The target was a transposase IS4-like domain-containing protein from Salmonella enterica.

Target sequence: MTPYSPVFLVCYRCRLERLPVQEYHILRASLICDGRSIPLLSRLVPSAKQNNSLIQKEFLDDLHRCVNPKAKVILITDAGFQSAWFRHIKSLGWDFIGRIRGTVQFCLLHDGERWLKITDVRGKASPEYLGAGWLARAEYARCSGHFYLHKRETRGRKNQRSRGRLSSPTTEKEKRTDIPPDRHELACRSPALV

Starting binder: MSLKEQMQELLQEARELQRKIRDDDDDELIEELEEVGEQIYRLLKKLAKKRGYEIEGFDDQTLTLTVRKIGKPAESVYEAGEFFAFLNR

In silico complex, binder last:
Amino acid sequence: MTPYSPVFLVCYRCRLERLPVQEYHILRASLICDGRSIPLLSRLVPSAKQNNSLIQKEFLDDLHRCVNPKAKVILITDAGFQSAWFRHIKSLGWDFIGRIRGTVQFCLLHDGERWLKITDVRGKASPEYLGAGWLARAEYARCSGHFYLHKRETRGRKNQRSRGRLSSPTTEKEKRTDIPPDRHELACRSPALV
Amino acid sequence: MSLKEQMQELLQEARELQRKIRDDDDDELIEELEEVGEQIYRLLKKLAKKRGYEIEGFDDQTLTLTVRKIGKPAESVYEAGEFFAFLNR
């Protein structure tokens, strides 16, 4: 061991992906390195247990055993994880940047005890910092963090508005079908990443 | 309604919600489970404090608690119904 142990930053992407067999998901952690994603740990999970917190905690514990204890770890997680996941990441001494499902409640410290969902919030910038607050309403489930709003294209996932040769020009017509666009995505960052 | 009956009803409701969520990942059911879980948690926290215990965590997907006797470092894990029975013996 050297006279000092430099801290290095390691980022993992964590995902729950449905497999073609329909009865299983794969829970995967991949190392993000130089624009590449290198699979490190995978767990086959029955689809009926995709939200099981015990399985998810065991996965994080397994990942923790594989990671250099001197590393500063950030987990970047897609939608599909809930407060128990983020709280466990913090309990391992790690940080997170997590996408939050649209139905999950959060509140902002400057807004008192007013519990919100992403559908209650609109922003003008991308990203827009909303403030510090709590993820999840139940006292036992609360996870502190910093909330960011990311703007999605109003053109929708179903069609692309052409700005060049690569996209369909039909976006304006489809707005008339009363399909509400996904306008915003909520992200929560652990407080240590302020 | 007695405290025991109240806890039994809450635990039964939580287990039923857990079964439904396993069959259908419905966000409204998840929200209902958190509401029921909060009631279970608050009742157990109040009782635990009277018996000298702190609740360090609660998992509504397994209905388990991590508890610690005040003044001691050791933690123990209980199923919520088991811990309720322990607190009331």

All structures and outcomes here were computed, with each sequence change judged from a predicted interface rather than by experiment.

The first round combined Ile30Leu, Glu34Asp, Glu38Arg and Asp59Asn. The binder's Ile30 grazed target Gln82, Glu34 brushed target residues Ala136 to Ala138 and Tyr140, and Glu38 lay against target Ala138 and hydrogen-bonded to the Glu139 backbone. Asp59 bonded to target Ser53 and paired with Lys57. Carrying these mutations, the binder was predicted to interact far more weakly than the starting design, which remained the template. No reliable pose emerged, although losing the charge opposite Lys57 was one plausible cost.

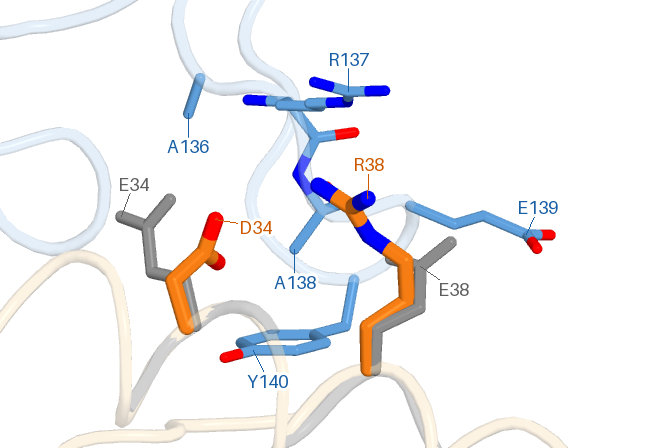
Glu38Arg and Glu34Asp overlaid on the earlier pose near target Ala136 to Tyr140, with old side chains gray, new ones orange and target residues blue. Throughout, dashed lines are the polar contacts of just the one model drawn; the text follows the consensus of the predictions, so the two can differ.

Next came Arg22Glu, Asp25Pro, Glu38Gln and Phe58Met. Besides Glu38, these replaced Arg22, which rested on target Ala48, Asp25, which hydrogen-bonded to target Asn51, and Phe58, which leaned on target Tyr140. Introduced into the binder, they gave a severely compromised predicted affinity. The complex could not be modelled with confidence, and with four contacts altered, no single culprit stood out.

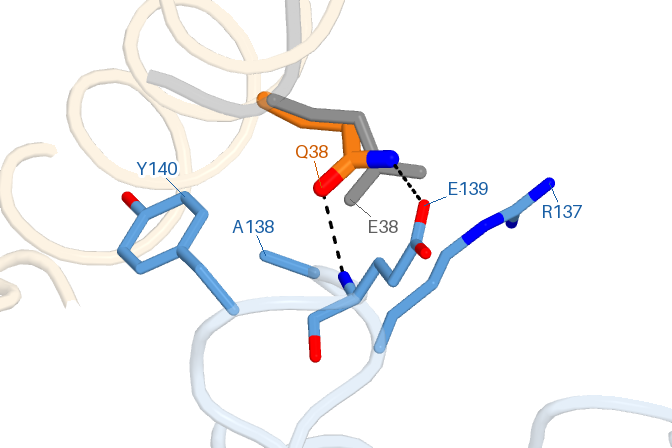
Glu38Gln beside target Arg137 to Tyr140.

Round three paired Arg22Glu and Asp25Pro with Gly37Ala, at a glycine just within reach of target Tyr140. Following these mutations, predicted binding was reduced. The pose was uncertain, but proline could not have reproduced the aspartate's hydrogen bond to target Asn51.

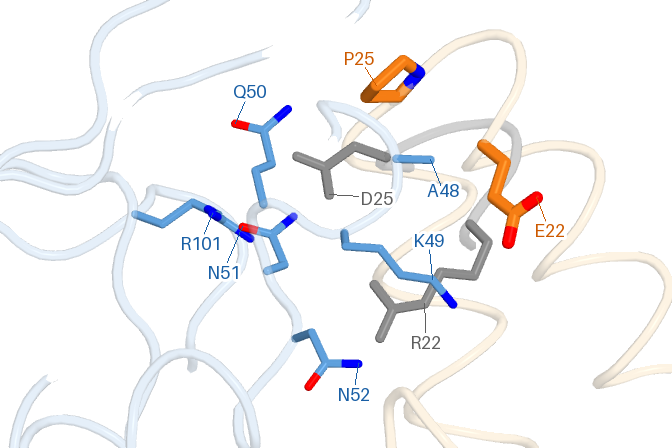
Asp25Pro and Arg22Glu near target Ala48 to Asn52 and Arg101.

In round four, Leu33Met and Arg42Leu changed residues that skimmed target Tyr140 and Glu139, respectively, while Asp60Gln changed one that both lay against Tyr140 and hydrogen-bonded to it. This variant formed a weaker modelled interaction than the template. Its placement was unreliable, but Asp60 had the most contact to lose, and a longer, neutral amide may have been a poor substitute.

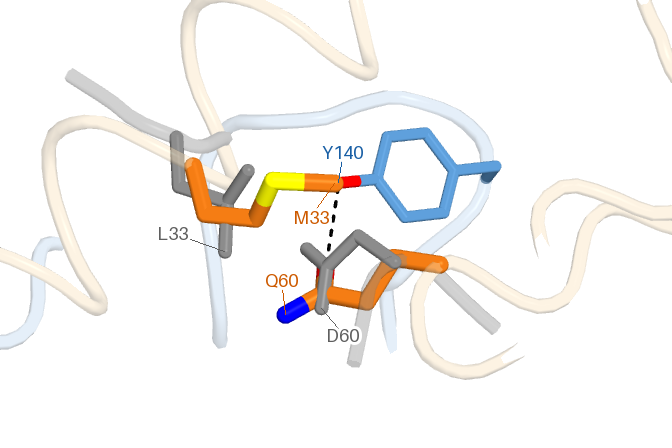
Asp60Gln and Leu33Met around target Tyr140.

Round five tried Arg22Glu, Asp25Pro and Glu38Gln, revisiting the contacts with target Ala48, Asn51, Ala138 and Glu139. The computed affinity was compromised, again without a dependable pose. This was round two without Phe58Met, and the smaller loss suggested that the phenylalanine ring mattered against target Tyr140.

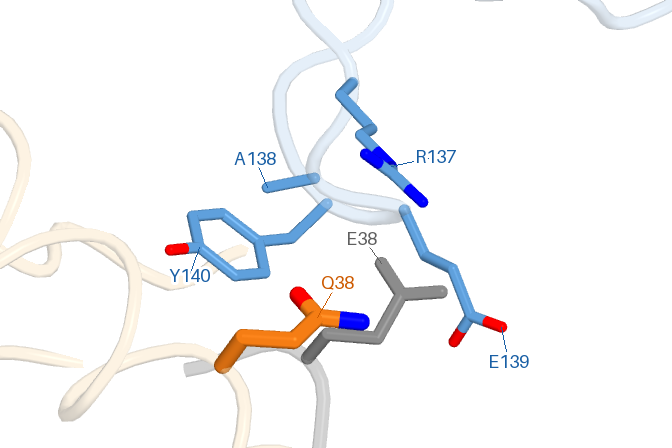
Glu38Gln with target Arg137, Ala138, Glu139 and Tyr140.

Round six brought together Leu17Phe, at a position without lasting target contact, and Asp25Pro and Phe58Met, at the partners of target Asn51 and Tyr140. Predicted binding was greatly reduced. No convincing complex was obtained, though the result again fitted a need for the ring at binder position 58.

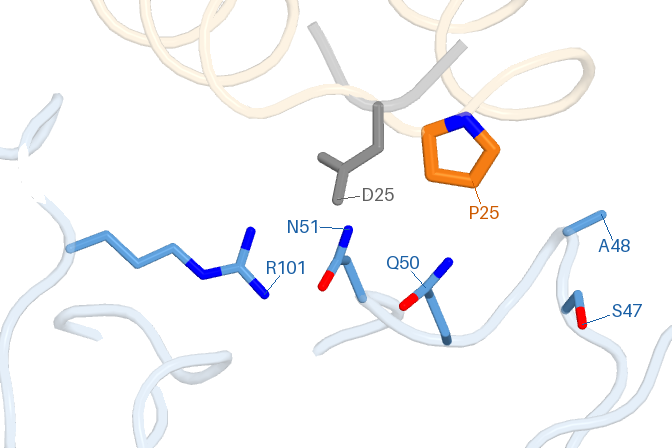
Asp25Pro near target Ser47, Ala48, Gln50, Asn51 and Arg101.

Asp25Glu, Phe58Arg and Asp59Thr followed, altering the residues that met target Asn51, Tyr140, and the Ser53 and Lys57 pair, respectively. With them, the binder was expected to interact far more weakly than the template. The pose was unresolved, but the strand had given up both its aromatic ring and its negative charge, and arginine might have been repelled by target Lys57.

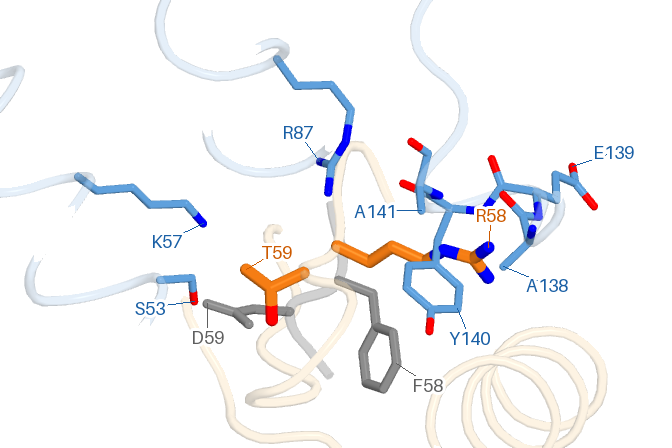
Asp59Thr and Phe58Arg superimposed on the earlier pose, near target Ser53, Lys57, Arg87 and Tyr140.

Round eight made Glu9Ser, Ile21Gln, Glu35Asp and Lys50Arg, all at residues with no persistent target contact. Together they gave an improved predicted affinity, and this variant became the template. The new Gln21 brushed target Gln50 and Asn51, and binder Gln61 settled against Asn51 while Asp25 lost its hydrogen bond there. These small shifts did not clearly explain the gain.

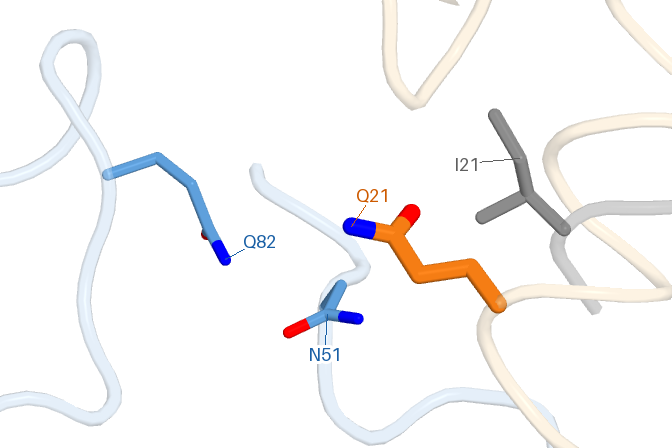
Ile21Gln with target Asn51 and Gln82.

Round nine introduced Arg22Gln, Leu33Gln, Lys45Glu and Phe58Met. Arg22 had rested on target Ala48, Leu33 and Phe58 had met Tyr140, the former only lightly, and Lys45 had formed a salt bridge with target Glu139. Following these mutations, modelled binding was sharply reduced. There was no trustworthy pose, but reversing the charge at 45 would presumably have turned attraction into repulsion, on top of losing the ring at 58.

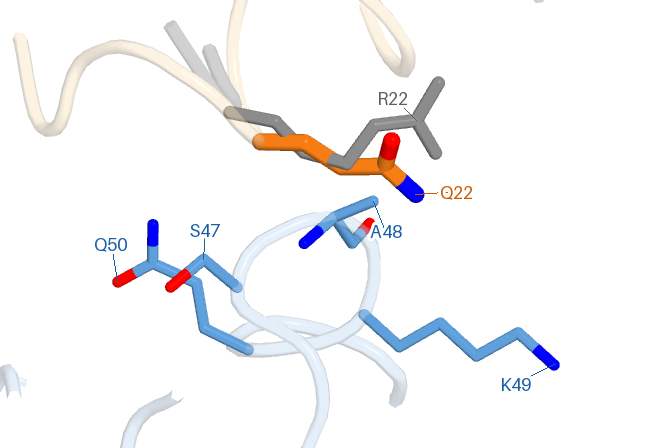
Arg22Gln overlaid on the earlier pose beside target Ser47 to Gln50.

Round ten tested Asp26Ser, Glu38Asp and Arg42Lys. Asp26 had no regular partner, Glu38 lay against target Ala138 and Glu139, bonding to the latter's backbone, and Arg42 now formed a salt bridge with Glu139. The binder carrying them was predicted to interact more strongly and took over as the template. Asp38 kept the backbone bond and the Ala138 contact but no longer pressed against the like-charged Glu139, though it stayed close. That may have helped, but the contacts explained little: Lys42 only grazed Glu139, and salt bridges from binder Asp25 to target Arg101 and from Asp59 to Lys57 disappeared.

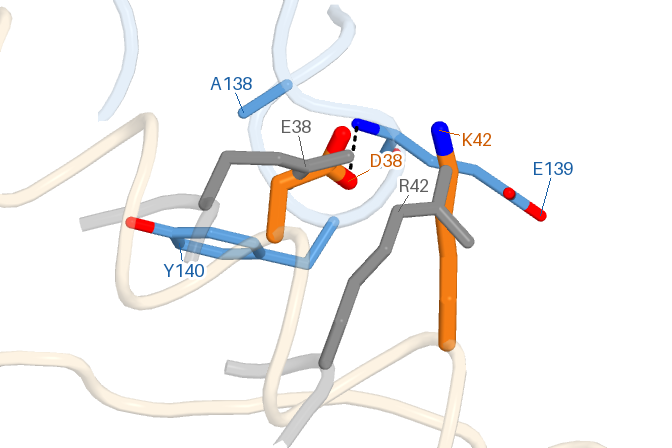
Glu38Asp and Arg42Lys beside target Ala138, Glu139 and Tyr140.

In round eleven, Arg22Lys changed a residue by then free of the target, while Leu33Pro and Phe58Tyr changed a light and a firmer contact with target Tyr140. The predicted affinity was badly compromised. No pose could be trusted, but a proline within the binder's second helix could well have distorted much of its binding face.

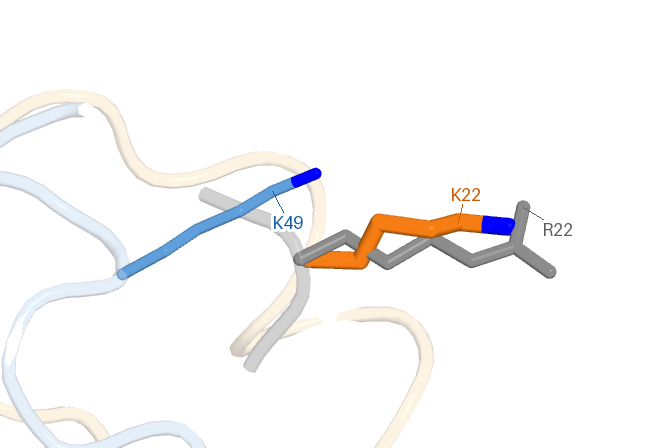
Arg22Lys placed on the earlier pose near target Lys49.

Round twelve combined Asp27Leu, Phe58Tyr and Asp60Gly. Asp27 had a salt bridge to target Arg101 and a hydrogen bond to Thr103, while Phe58 and Asp60 both engaged target Tyr140. Computed binding was greatly reduced. Tyr58 still lay against Tyr140, but Gly60 hardly reached it, and Leu27 only skimmed target Asn51, Gln82, Arg101 and Thr103. Binder Glu31 also lost its salt bridge to target Lys117. Extra packing from binder Glu34 and Asp38 apparently could not replace the polar anchors.

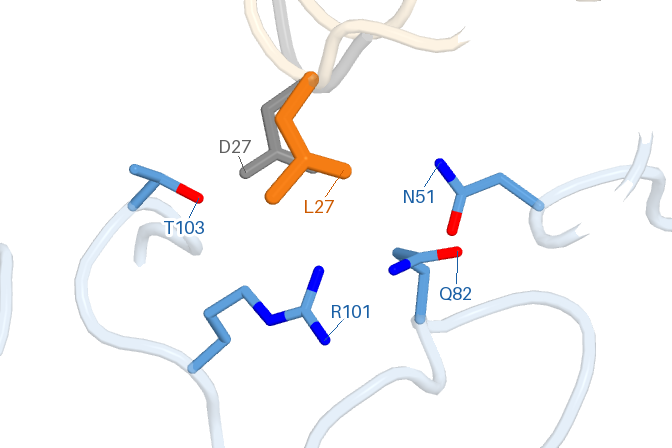
Asp27Leu among target Asn51, Gln82, Arg101 and Thr103.

Glu31Arg, Gly37Gln and Asp60Glu made up round thirteen. Glu31 had bonded to target Gln105 and Lys117, Gly37 had just reached target Tyr140, and Asp60 had hydrogen-bonded to it. This binder's predicted interaction was weaker than the template's. Gln37 lay against Tyr140 and bonded to it, and Glu60 traded its own bond there for a salt bridge with target Arg87. However, Arg31 found no partner, and binder Asp35 lost a salt bridge to target Arg137. Placing a positive charge opposite Lys117 probably contributed to the loss.

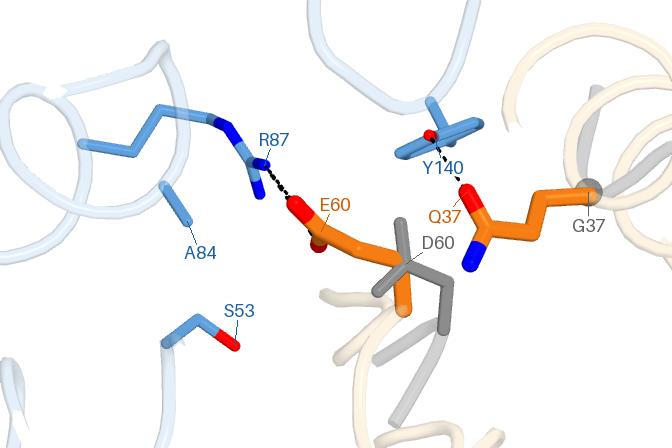
Asp60Glu and Gly37Gln with target Ser53, Ala84, Arg87 and Tyr140.

Round fourteen made Arg22Val, away from the target, along with Lys45Val and Phe58Tyr, at the partners of target Glu139 and Tyr140. These gave a severely compromised modelled affinity. The binder could not be placed reliably, but valine could not have kept the salt bridge and is also a poor helix former.

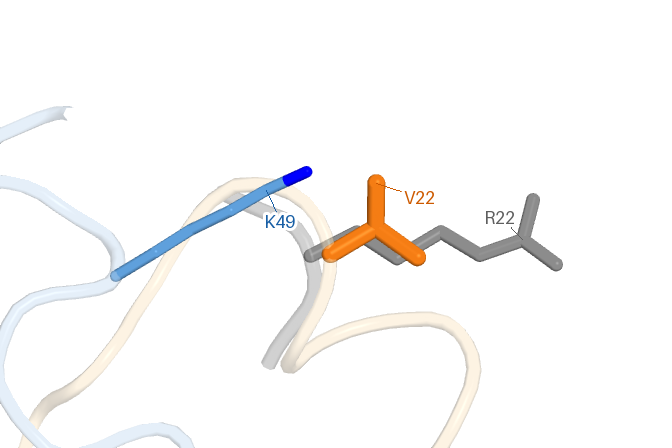
Arg22Val superimposed on the earlier pose near target Lys49.

Round fifteen tried Asp25Pro, Ile30Gln and Gly37Met. In this template Asp25 only brushed target Gln50 and Asn51, Ile30 sat against target Gln82, and Gly37 grazed Tyr140. Predicted binding was essentially unaltered, and the template was kept. Met37 settled onto Tyr140, whereas Gln30 loosened the Gln82 contact and Pro25 made none, so gains and losses may have cancelled. Proline was perhaps tolerated here because Asp25 had no hydrogen bond left to lose.

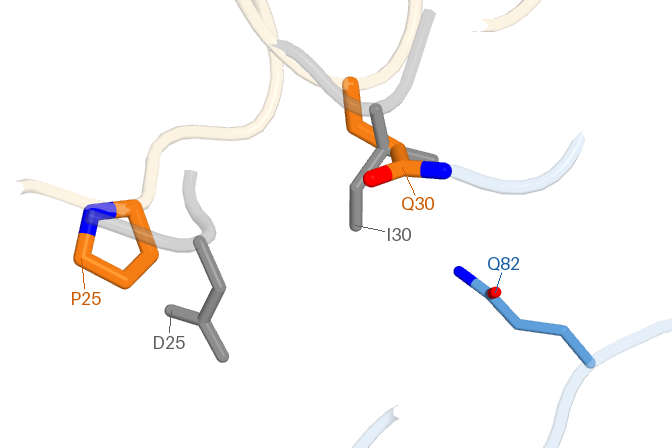
Asp25Pro and Ile30Gln with target Gln82, the old binder overlaid on the new pose.

Round sixteen combined Asp24Gly, Gly37Met and Asp59Glu. Asp24 had no stable contact, and Gly37 and Asp59 only just reached target Tyr140 and Lys57, respectively. Carrying these mutations, the binder formed a stronger predicted interaction and became the template. Met37 again covered Tyr140, while Glu59 paired with Lys57, hydrogen-bonded to target Ser53 and lay along Leu54. Binder Asp25 regained its bond to target Asn51 and Glu34 closed onto Ala138 and Tyr140, although Glu31 lost its bond to Gln105. The longer side chains at 37 and 59 probably bridged gaps, but neither was tested alone.

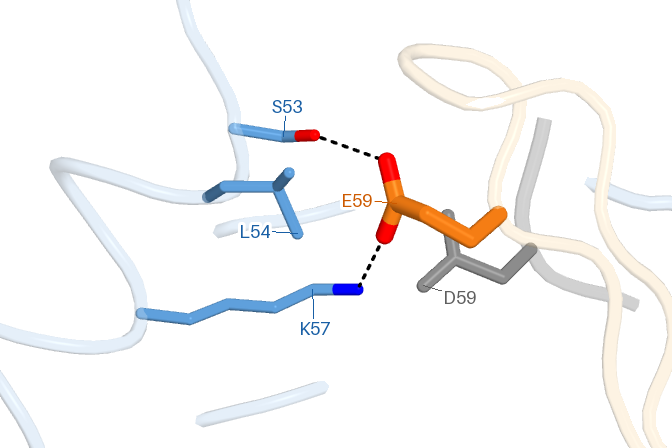
Asp59Glu beside target Ser53, Leu54 and Lys57.

Round seventeen introduced Asp25Thr, Asp27Ser, Tyr41Glu and Asp60Val. Asp25 had bonded to target Asn51, Asp27 had paired with Arg101, Tyr41 had lain across Glu139 and Tyr140, and Asp60 had bonded to Tyr140. The expected affinity was heavily compromised, and the template stayed. No credible pose remained, plausibly because several anchors went at once and an acid now faced target Glu139.

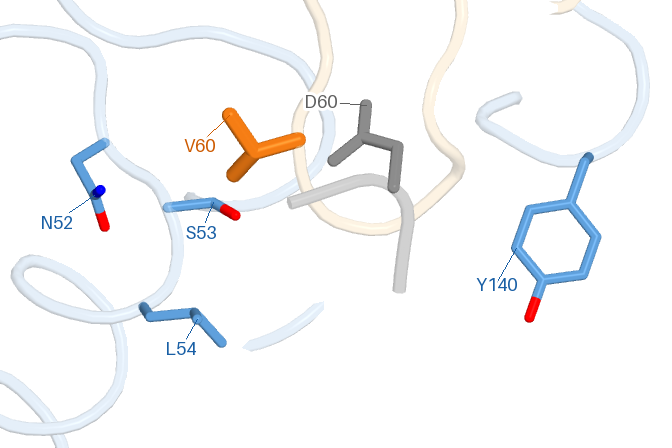
Asp60Val near target Asn52, Ser53, Leu54 and Tyr140.

The best design was therefore that of round sixteen, with a confidently modelled interface and far better predicted binding than the start. It carried Glu9Ser, Ile21Gln, Glu35Asp and Lys50Arg from round eight, Asp26Ser, Glu38Asp and Arg42Lys from round ten, and Asp24Gly, Gly37Met and Asp59Glu.

Final binder: MSLKEQMQSLLQEARELQRKQRDGDSDELIEELEDVMDQIYKLLKKLAKRRGYEIEGFEDQTLTLTVRKIGKPAESVYEAGEFFAFLNR

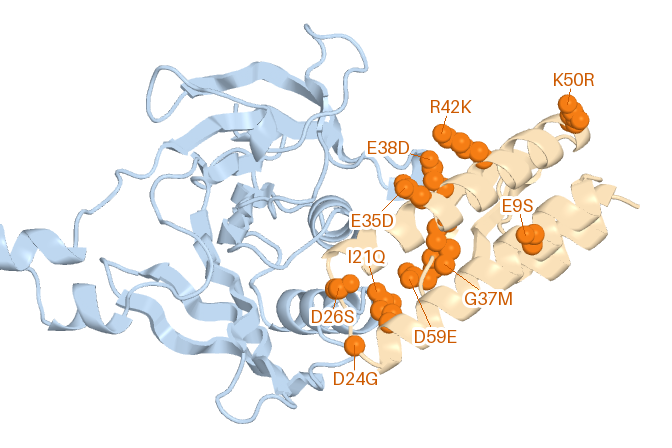
The final complex, with the target pale blue, the binder pale orange and side chains that differ from the start as orange spheres.

Taken together, the predictions favored a binder that surrounded target Tyr140, with aromatic rings at 41 and 58, a methionine at 37, packing from Glu34 and a hydrogen bond from Asp60. Around this cluster they favored complementary charges: acids at binder positions 27, 31 and 59 for target Arg101, Lys117 and Lys57, with glutamate giving the reach at 59, and a lysine at 45 for target Glu139. Binder Asp38 held the Glu139 backbone, Ile30 met target Gln82, and Asp25 and Gln61 bonded to target Asn51 and Asn52. Since mutations always came in groups, these preferences remained inferences, but the predictions argued against neutralizing or reversing those charges, replacing Phe58 or Asp60, or putting proline into the binder's second helix.